# Reading a nanobody interface with a GNAT acetyltransferase

The starting design is a nanobody (VHH) that sits against a GNAT family N-acetyltransferase from Carnobacteriaceae, mainly through CDR2. All structures and binding effects here come from a model, and none is an experimental observation.

Target sequence: MEFVKKGNSFVYEVDGQLLGEITYAFVKDNVIDVNHTYVSETLRGQGIAKKLVDTVVAYAKEEQLKIIPTCPYVVALFEKDDVYQEIMFKQ

Starting design: EVQLQASGGGLVQPGGSLRLSCAASGIVSNIVSMSWYRQAPGKQREVVATIYYRGIIIYQDSVEGRFTISRDMAKNTVYLQMNSLKPEDTAVYFCNARLFDPNGEQYWGQGTQVTVSS

Residues are numbered sequentially along each chain, not by an antibody scheme. The binder's Tyr52, Ile56 and Ile58 cover a largely nonpolar target patch that includes Val27, Ile68 and Phe89, while its Val32 and Phe100 rest on target Thr70. Salt bridges join binder Arg54, Glu64 and Arg98 to target Glu79, Lys28 and Asp33, respectively. Every substitution below is in the binder.

## 1. Arg54→His

What happens when histidine replaces this CDR2 arginine?

Prediction: The variant is more likely to bind than the starting design, by the model, and His54 is carried forward. The salt bridge to target Glu79 disappears, histidine only grazes target Ile68 and Pro69, and binder Tyr52 stops packing against target Asp33. These contacts do not explain the gain.

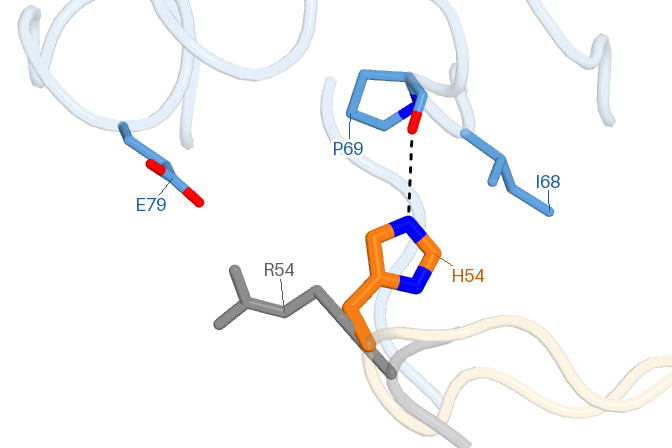
Arg54→His near target Ile68, Pro69 and Glu79, with the old side chain gray, the new one orange and target residues blue. Throughout, dashed lines are the polar contacts of just the one model drawn; the description keeps to bonds found in a majority of the models.

## 2. Tyr52→His

How does a smaller ring fare at this CDR2 position?

Prediction: The substitution is predicted to be severely damaging. Tyr52 hydrogen-bonds to target Asp33 and lies against Ile68 and Thr70, whereas the histidine variant cannot be placed reliably. The smaller, more polar ring probably fills this space poorly.

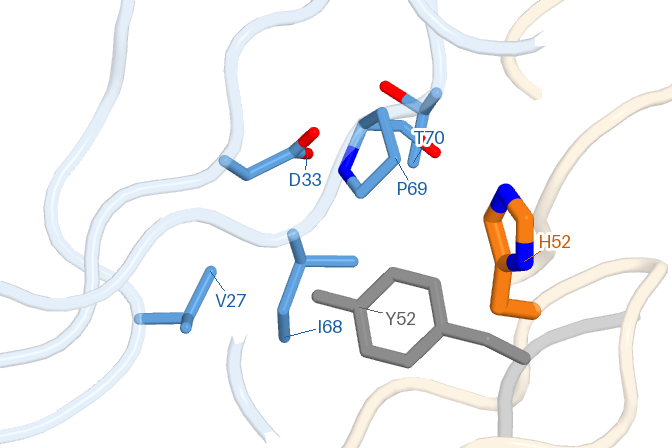
Tyr52→His beside target Asp33, Ile68 and Thr70.

## 3. Arg98→Lys

What follows from exchanging one positive side chain for another in CDR3?

Prediction: By the model, binding becomes far less likely. Arg98 forms a salt bridge with target Asp33, and with lysine the binder's position is uncertain. Charge alone seems insufficient, perhaps because arginine's flat guanidinium group reaches farther and offers more hydrogen bonds.

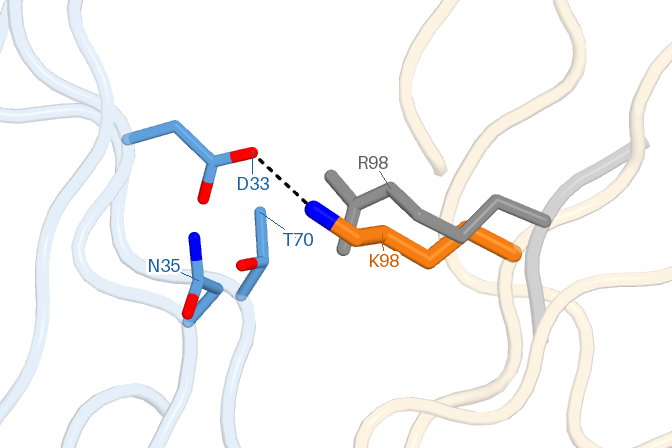
Arg98→Lys with target Asp33, Asn35 and Thr70.

## 4. Tyr53→Ile

What does a branched aliphatic side chain do in place of this CDR2 ring?

Prediction: It is predicted to be tolerated, with no gain, so Tyr53 stays. In the best design so far, tyrosine leans on target Val75. Isoleucine finds no lasting partner, and binder Tyr52 loses its hydrogen bond to target Asp33, suggesting that neither contact is essential.

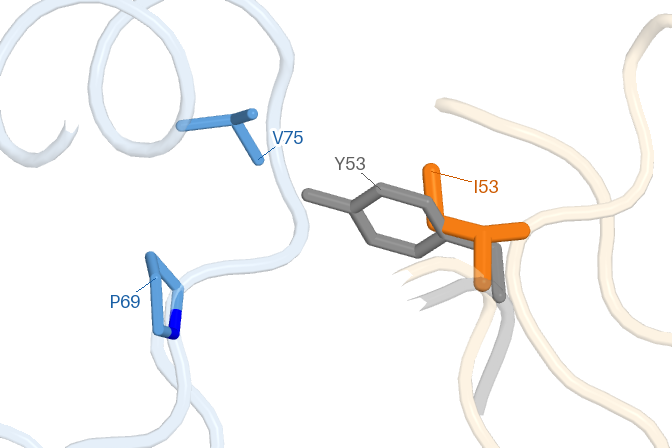
Tyr53→Ile near target Pro69 and Val75.

## 5. Ile57→Tyr

How does the design respond to another aromatic ring in CDR2?

Prediction: Tyrosine is predicted to be advantageous and joins His54 in the best design so far. The backbone at position 57 hydrogen-bonds to target Gln91 both before and after. Tyrosine also packs against that residue, so its broad ring plausibly reinforces an existing contact.

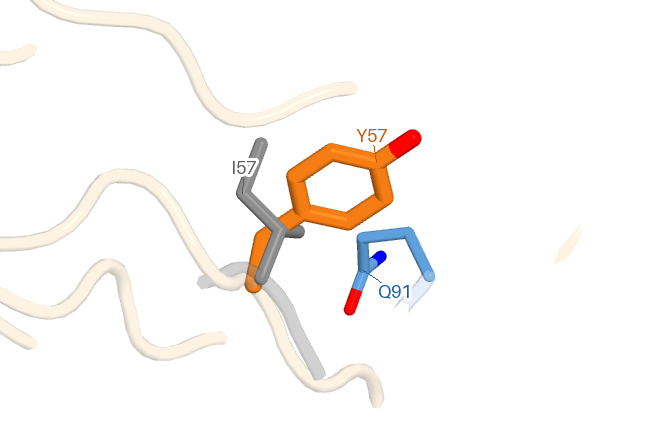
Ile57→Tyr beside target Gln91.

## 6. Phe100→Tyr

What is the effect of adding a hydroxyl to this CDR3 ring?

Prediction: The model makes this variant less likely to bind, and it is set aside. Both rings rest on target Thr70 and Pro72, and binder Tyr53 even gains a hydrogen bond to the backbone of target Pro69. The contacts leave the loss unexplained, though partly burying a hydroxyl could be costly.

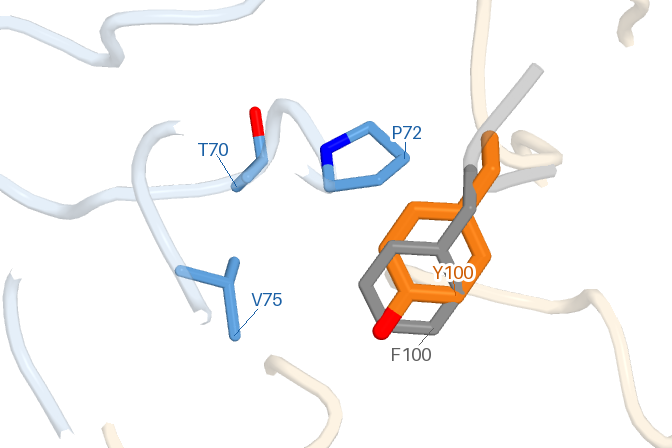
Phe100→Tyr with target Thr70, Pro72 and Val75.

## 7. Val32→Thr

What if this CDR1 side chain keeps its shape but becomes polar?

Prediction: The change is predicted to be damaging, so Val32 remains. Valine sits against target Thr70, which the new threonine hardly reaches. Trading a methyl for a hydroxyl probably weakens a small nonpolar contact.

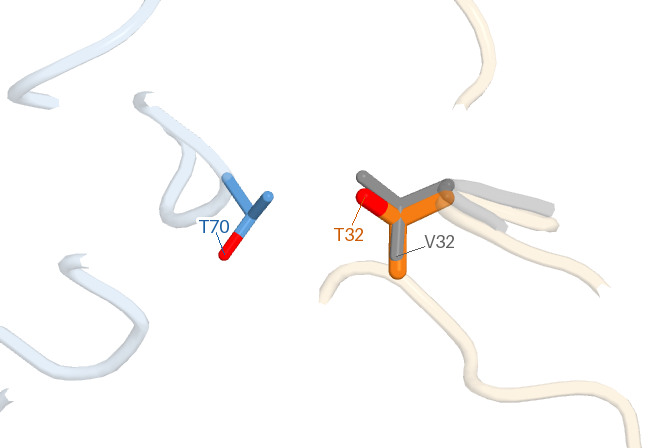
Val32→Thr next to target Thr70.

## 8. Ile56→Ser

How does a small polar residue fare at this CDR2 position?

Prediction: Binding is about as likely as before, by the model, and Ile56 is retained. Serine keeps isoleucine's contact with target Phe89 and adds a hydrogen bond to its backbone. Binder Tyr53 gains a bond to the target's Pro69 backbone, binder His54 meets target Met88, and binder Tyr57 now pairs backbone to backbone with target Gln91. These additions may offset the lost nonpolar bulk.

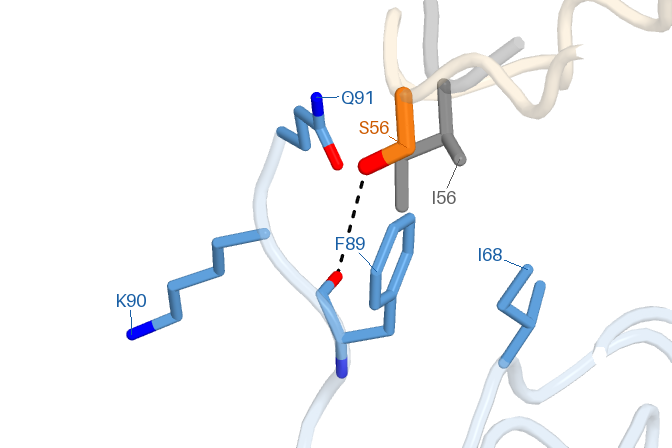
Ile56→Ser among target Ile68, Phe89, Lys90 and Gln91.

## 9. Tyr53→Phe

What happens when this CDR2 ring loses its hydroxyl?

Prediction: The variant is much less likely to bind, by the model. Phenylalanine gives up the contact with target Val75 and finds no stable replacement. Binder Val32 and Ile58 lose target Thr70 and Val27, respectively, while binder Tyr52 and Phe100 pick up target Asp33 and Cys71. Because isoleucine is tolerated here, the missing hydroxyl cannot be the whole reason, and the wider rearrangement may matter more.

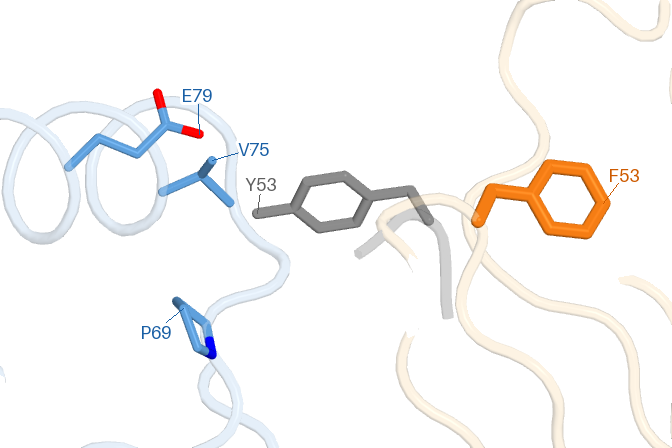
Tyr53→Phe near target Pro69, Val75 and Glu79.

## 10. Ile58→Arg

What does a long, charged side chain do at this point in CDR2?

Prediction: Arginine is predicted to be highly damaging. Ile58 nestles among target Val27, Lys28, Ile68 and Phe89, but the variant has no dependable docked arrangement. A bulky positive group probably suits neither the nonpolar patch nor the neighboring lysine.

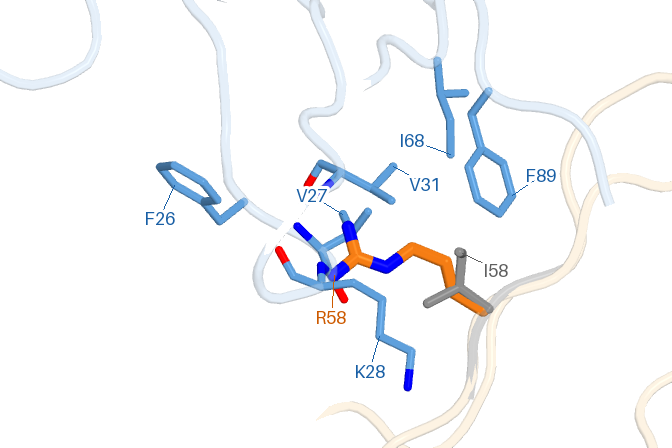
Ile58→Arg, overlaid on the earlier design's pose, with target Val27, Lys28, Ile68 and Phe89.

## 11. Arg98→Leu

How does a nonpolar residue compare with this CDR3 arginine?

Prediction: In the model, leucine leaves the design far less likely to bind. Arg98 makes a salt bridge to target Asp33 and a hydrogen bond to Thr70. Leucine's side chain can supply neither, and no convincing complex emerges. Together with the lysine variant, this points to a need for arginine itself.

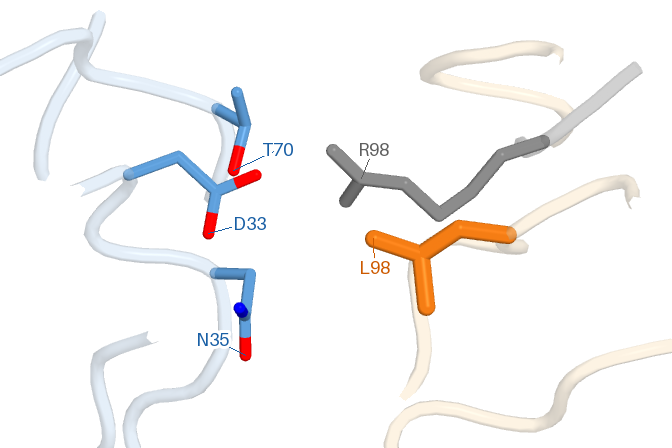
Arg98→Leu with target Asp33, Asn35 and Thr70.

## 12. Tyr57→Arg

What if arginine takes over from the tyrosine introduced in CDR2?

Prediction: This substitution is predicted to be damaging, and Tyr57 stays. The backbone hydrogen bond to target Gln91 survives, but the packing against it is lost. Although binder Tyr53 gains a bond to the target's Pro69 backbone, the result supports the idea that tyrosine's advantage lies in its ring contact.

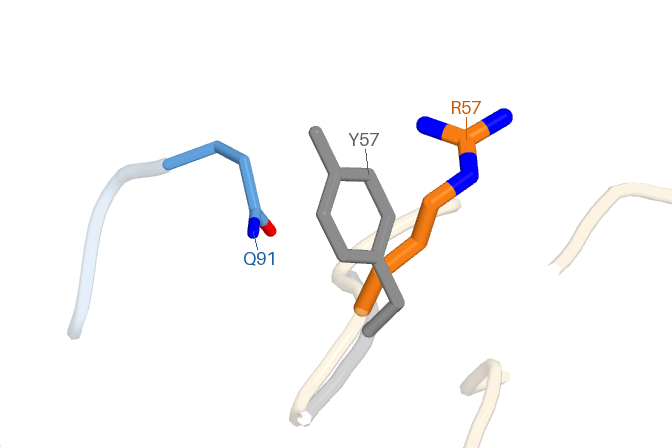
Tyr57→Arg beside target Gln91.

## 13. Tyr52→Leu

How does an aliphatic side chain fare at this CDR2 position?

Prediction: The modelled likelihood of binding falls sharply. In the best design so far, Tyr52 contacts target Ile68 and Thr70, while the leucine variant cannot be positioned with confidence. Since histidine also fares badly, the site appears to favor a large aromatic ring.

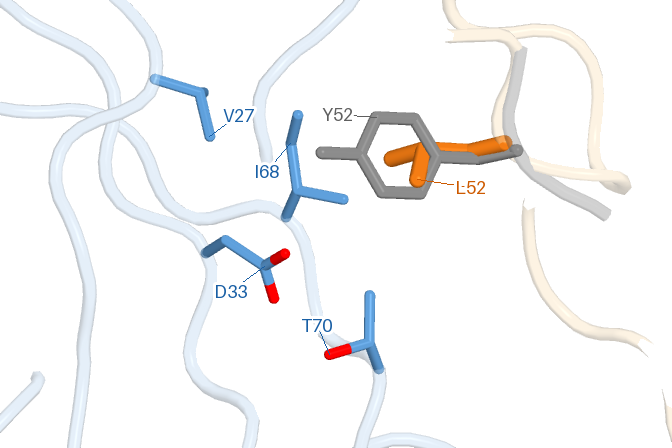
Tyr52→Leu, overlaid on the earlier design's pose, with target Val27, Asp33, Ile68 and Thr70.

## 14. Asp101→Phe

What follows when an acidic CDR3 residue becomes aromatic?

Prediction: Phenylalanine is predicted to be strongly advantageous and is carried forward with His54 and Tyr57. Aspartate has no consistent target contact, whereas the new ring lies against target Pro72. Binder Asn103 also reaches that proline, and binder Tyr53 bonds to the target's Pro69 backbone. Aromatic faces pair well with proline rings, which may explain the gain.

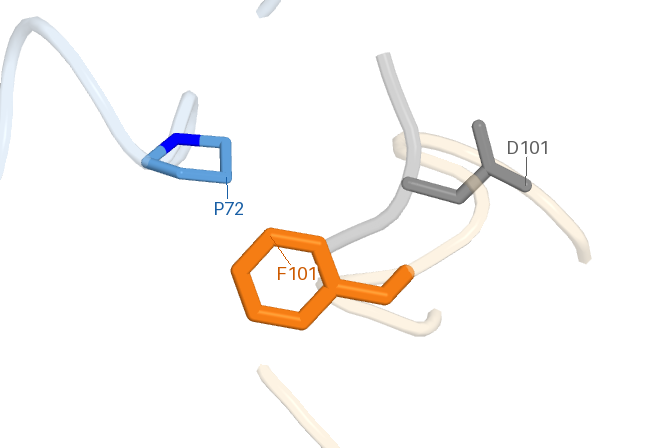
Asp101→Phe beside target Pro72.

## 15. Phe101→Glu

What does a longer acidic side chain do at the same position?

Prediction: By the model, this variant is far less likely to bind, so Phe101 remains. Glutamate touches target His36 and hydrogen-bonds to it and to the Thr37 backbone, while binder Phe100 regains target Thr70. However, binder residues 101 and 103 both leave target Pro72, and binder Ile58 loses target Val27. The new polar contacts apparently cannot repay the lost packing.

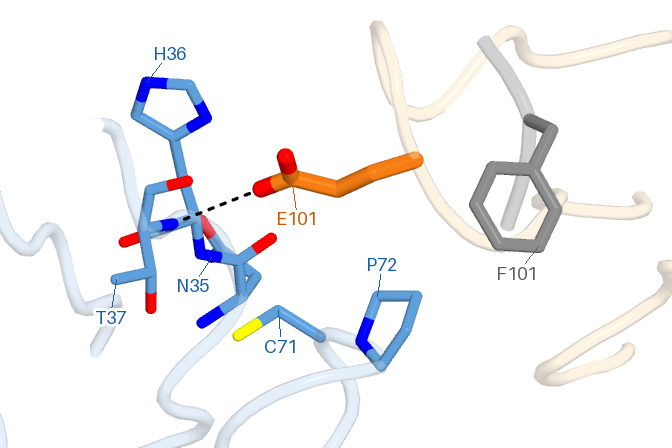
Phe101→Glu, with the old binder overlaid on the new pose, near target His36, Thr37 and Pro72.

## 16. Phe100→Leu

What happens when leucine replaces this CDR3 ring?

Prediction: Leucine is predicted to be tolerated, but brings no improvement and is not kept. It preserves the contact with target Pro72 and adds Cys71, while binder Asn103 gains a hydrogen bond to the target's Thr70 backbone. Given the tyrosine result, nonpolar character seems to matter more here than aromaticity.

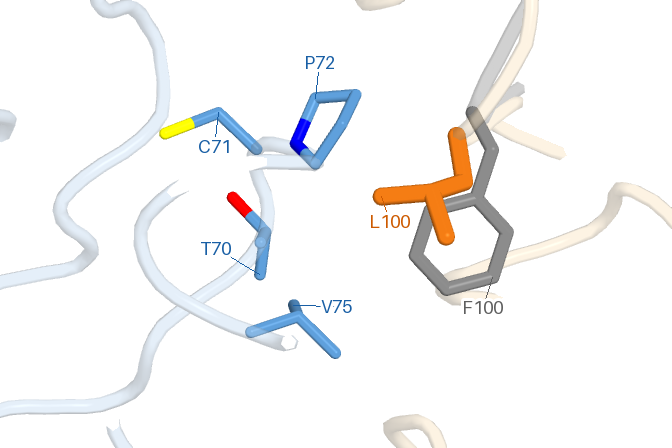
Phe100→Leu with target Thr70, Cys71, Pro72 and Val75.

## What the predictions favor

The best design overall carries Arg54→His, Ile57→Tyr and Asp101→Phe. By the model, it is far more likely to bind than the starting design, and its interface is predicted with confidence.

Final design: EVQLQASGGGLVQPGGSLRLSCAASGIVSNIVSMSWYRQAPGKQREVVATIYYHGIYIYQDSVEGRFTISRDMAKNTVYLQMNSLKPEDTAVYFCNARLFFPNGEQYWGQGTQVTVSS

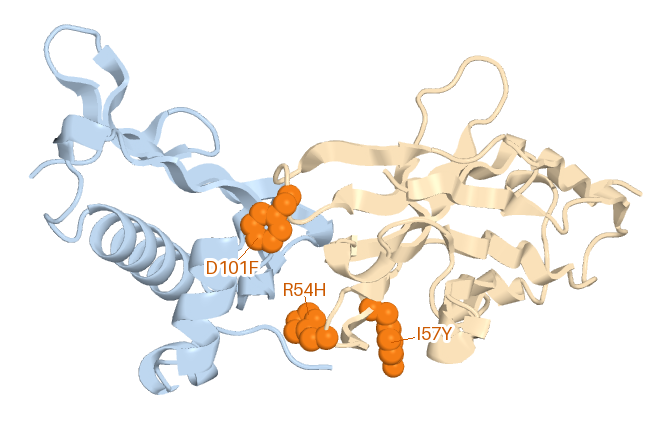
The whole final complex, with the target pale blue, the binder pale orange and side chains that differ from the start as orange spheres.

The predictions favor a binder core of tyrosine at 52 against target Ile68 and Thr70, nonpolar isoleucine at 58 in the patch around target Val27 and Phe89, and arginine at 98 paired with target Asp33. Around that core, they reward covering target Pro72 with phenylalanine at 101 and phenylalanine or leucine at 100. They also favor tyrosine at 57 against target Gln91, valine at 32 against target Thr70 and, for unclear reasons, histidine over arginine at 54.

Binder position 56 accepts isoleucine or serine, and 53 accepts tyrosine or isoleucine but not phenylalanine. The predictions argue against shrinking Tyr52, replacing Arg98 even with lysine, putting arginine at 57 or 58, adding a hydroxyl at 32 or 100, and placing an acid at 101.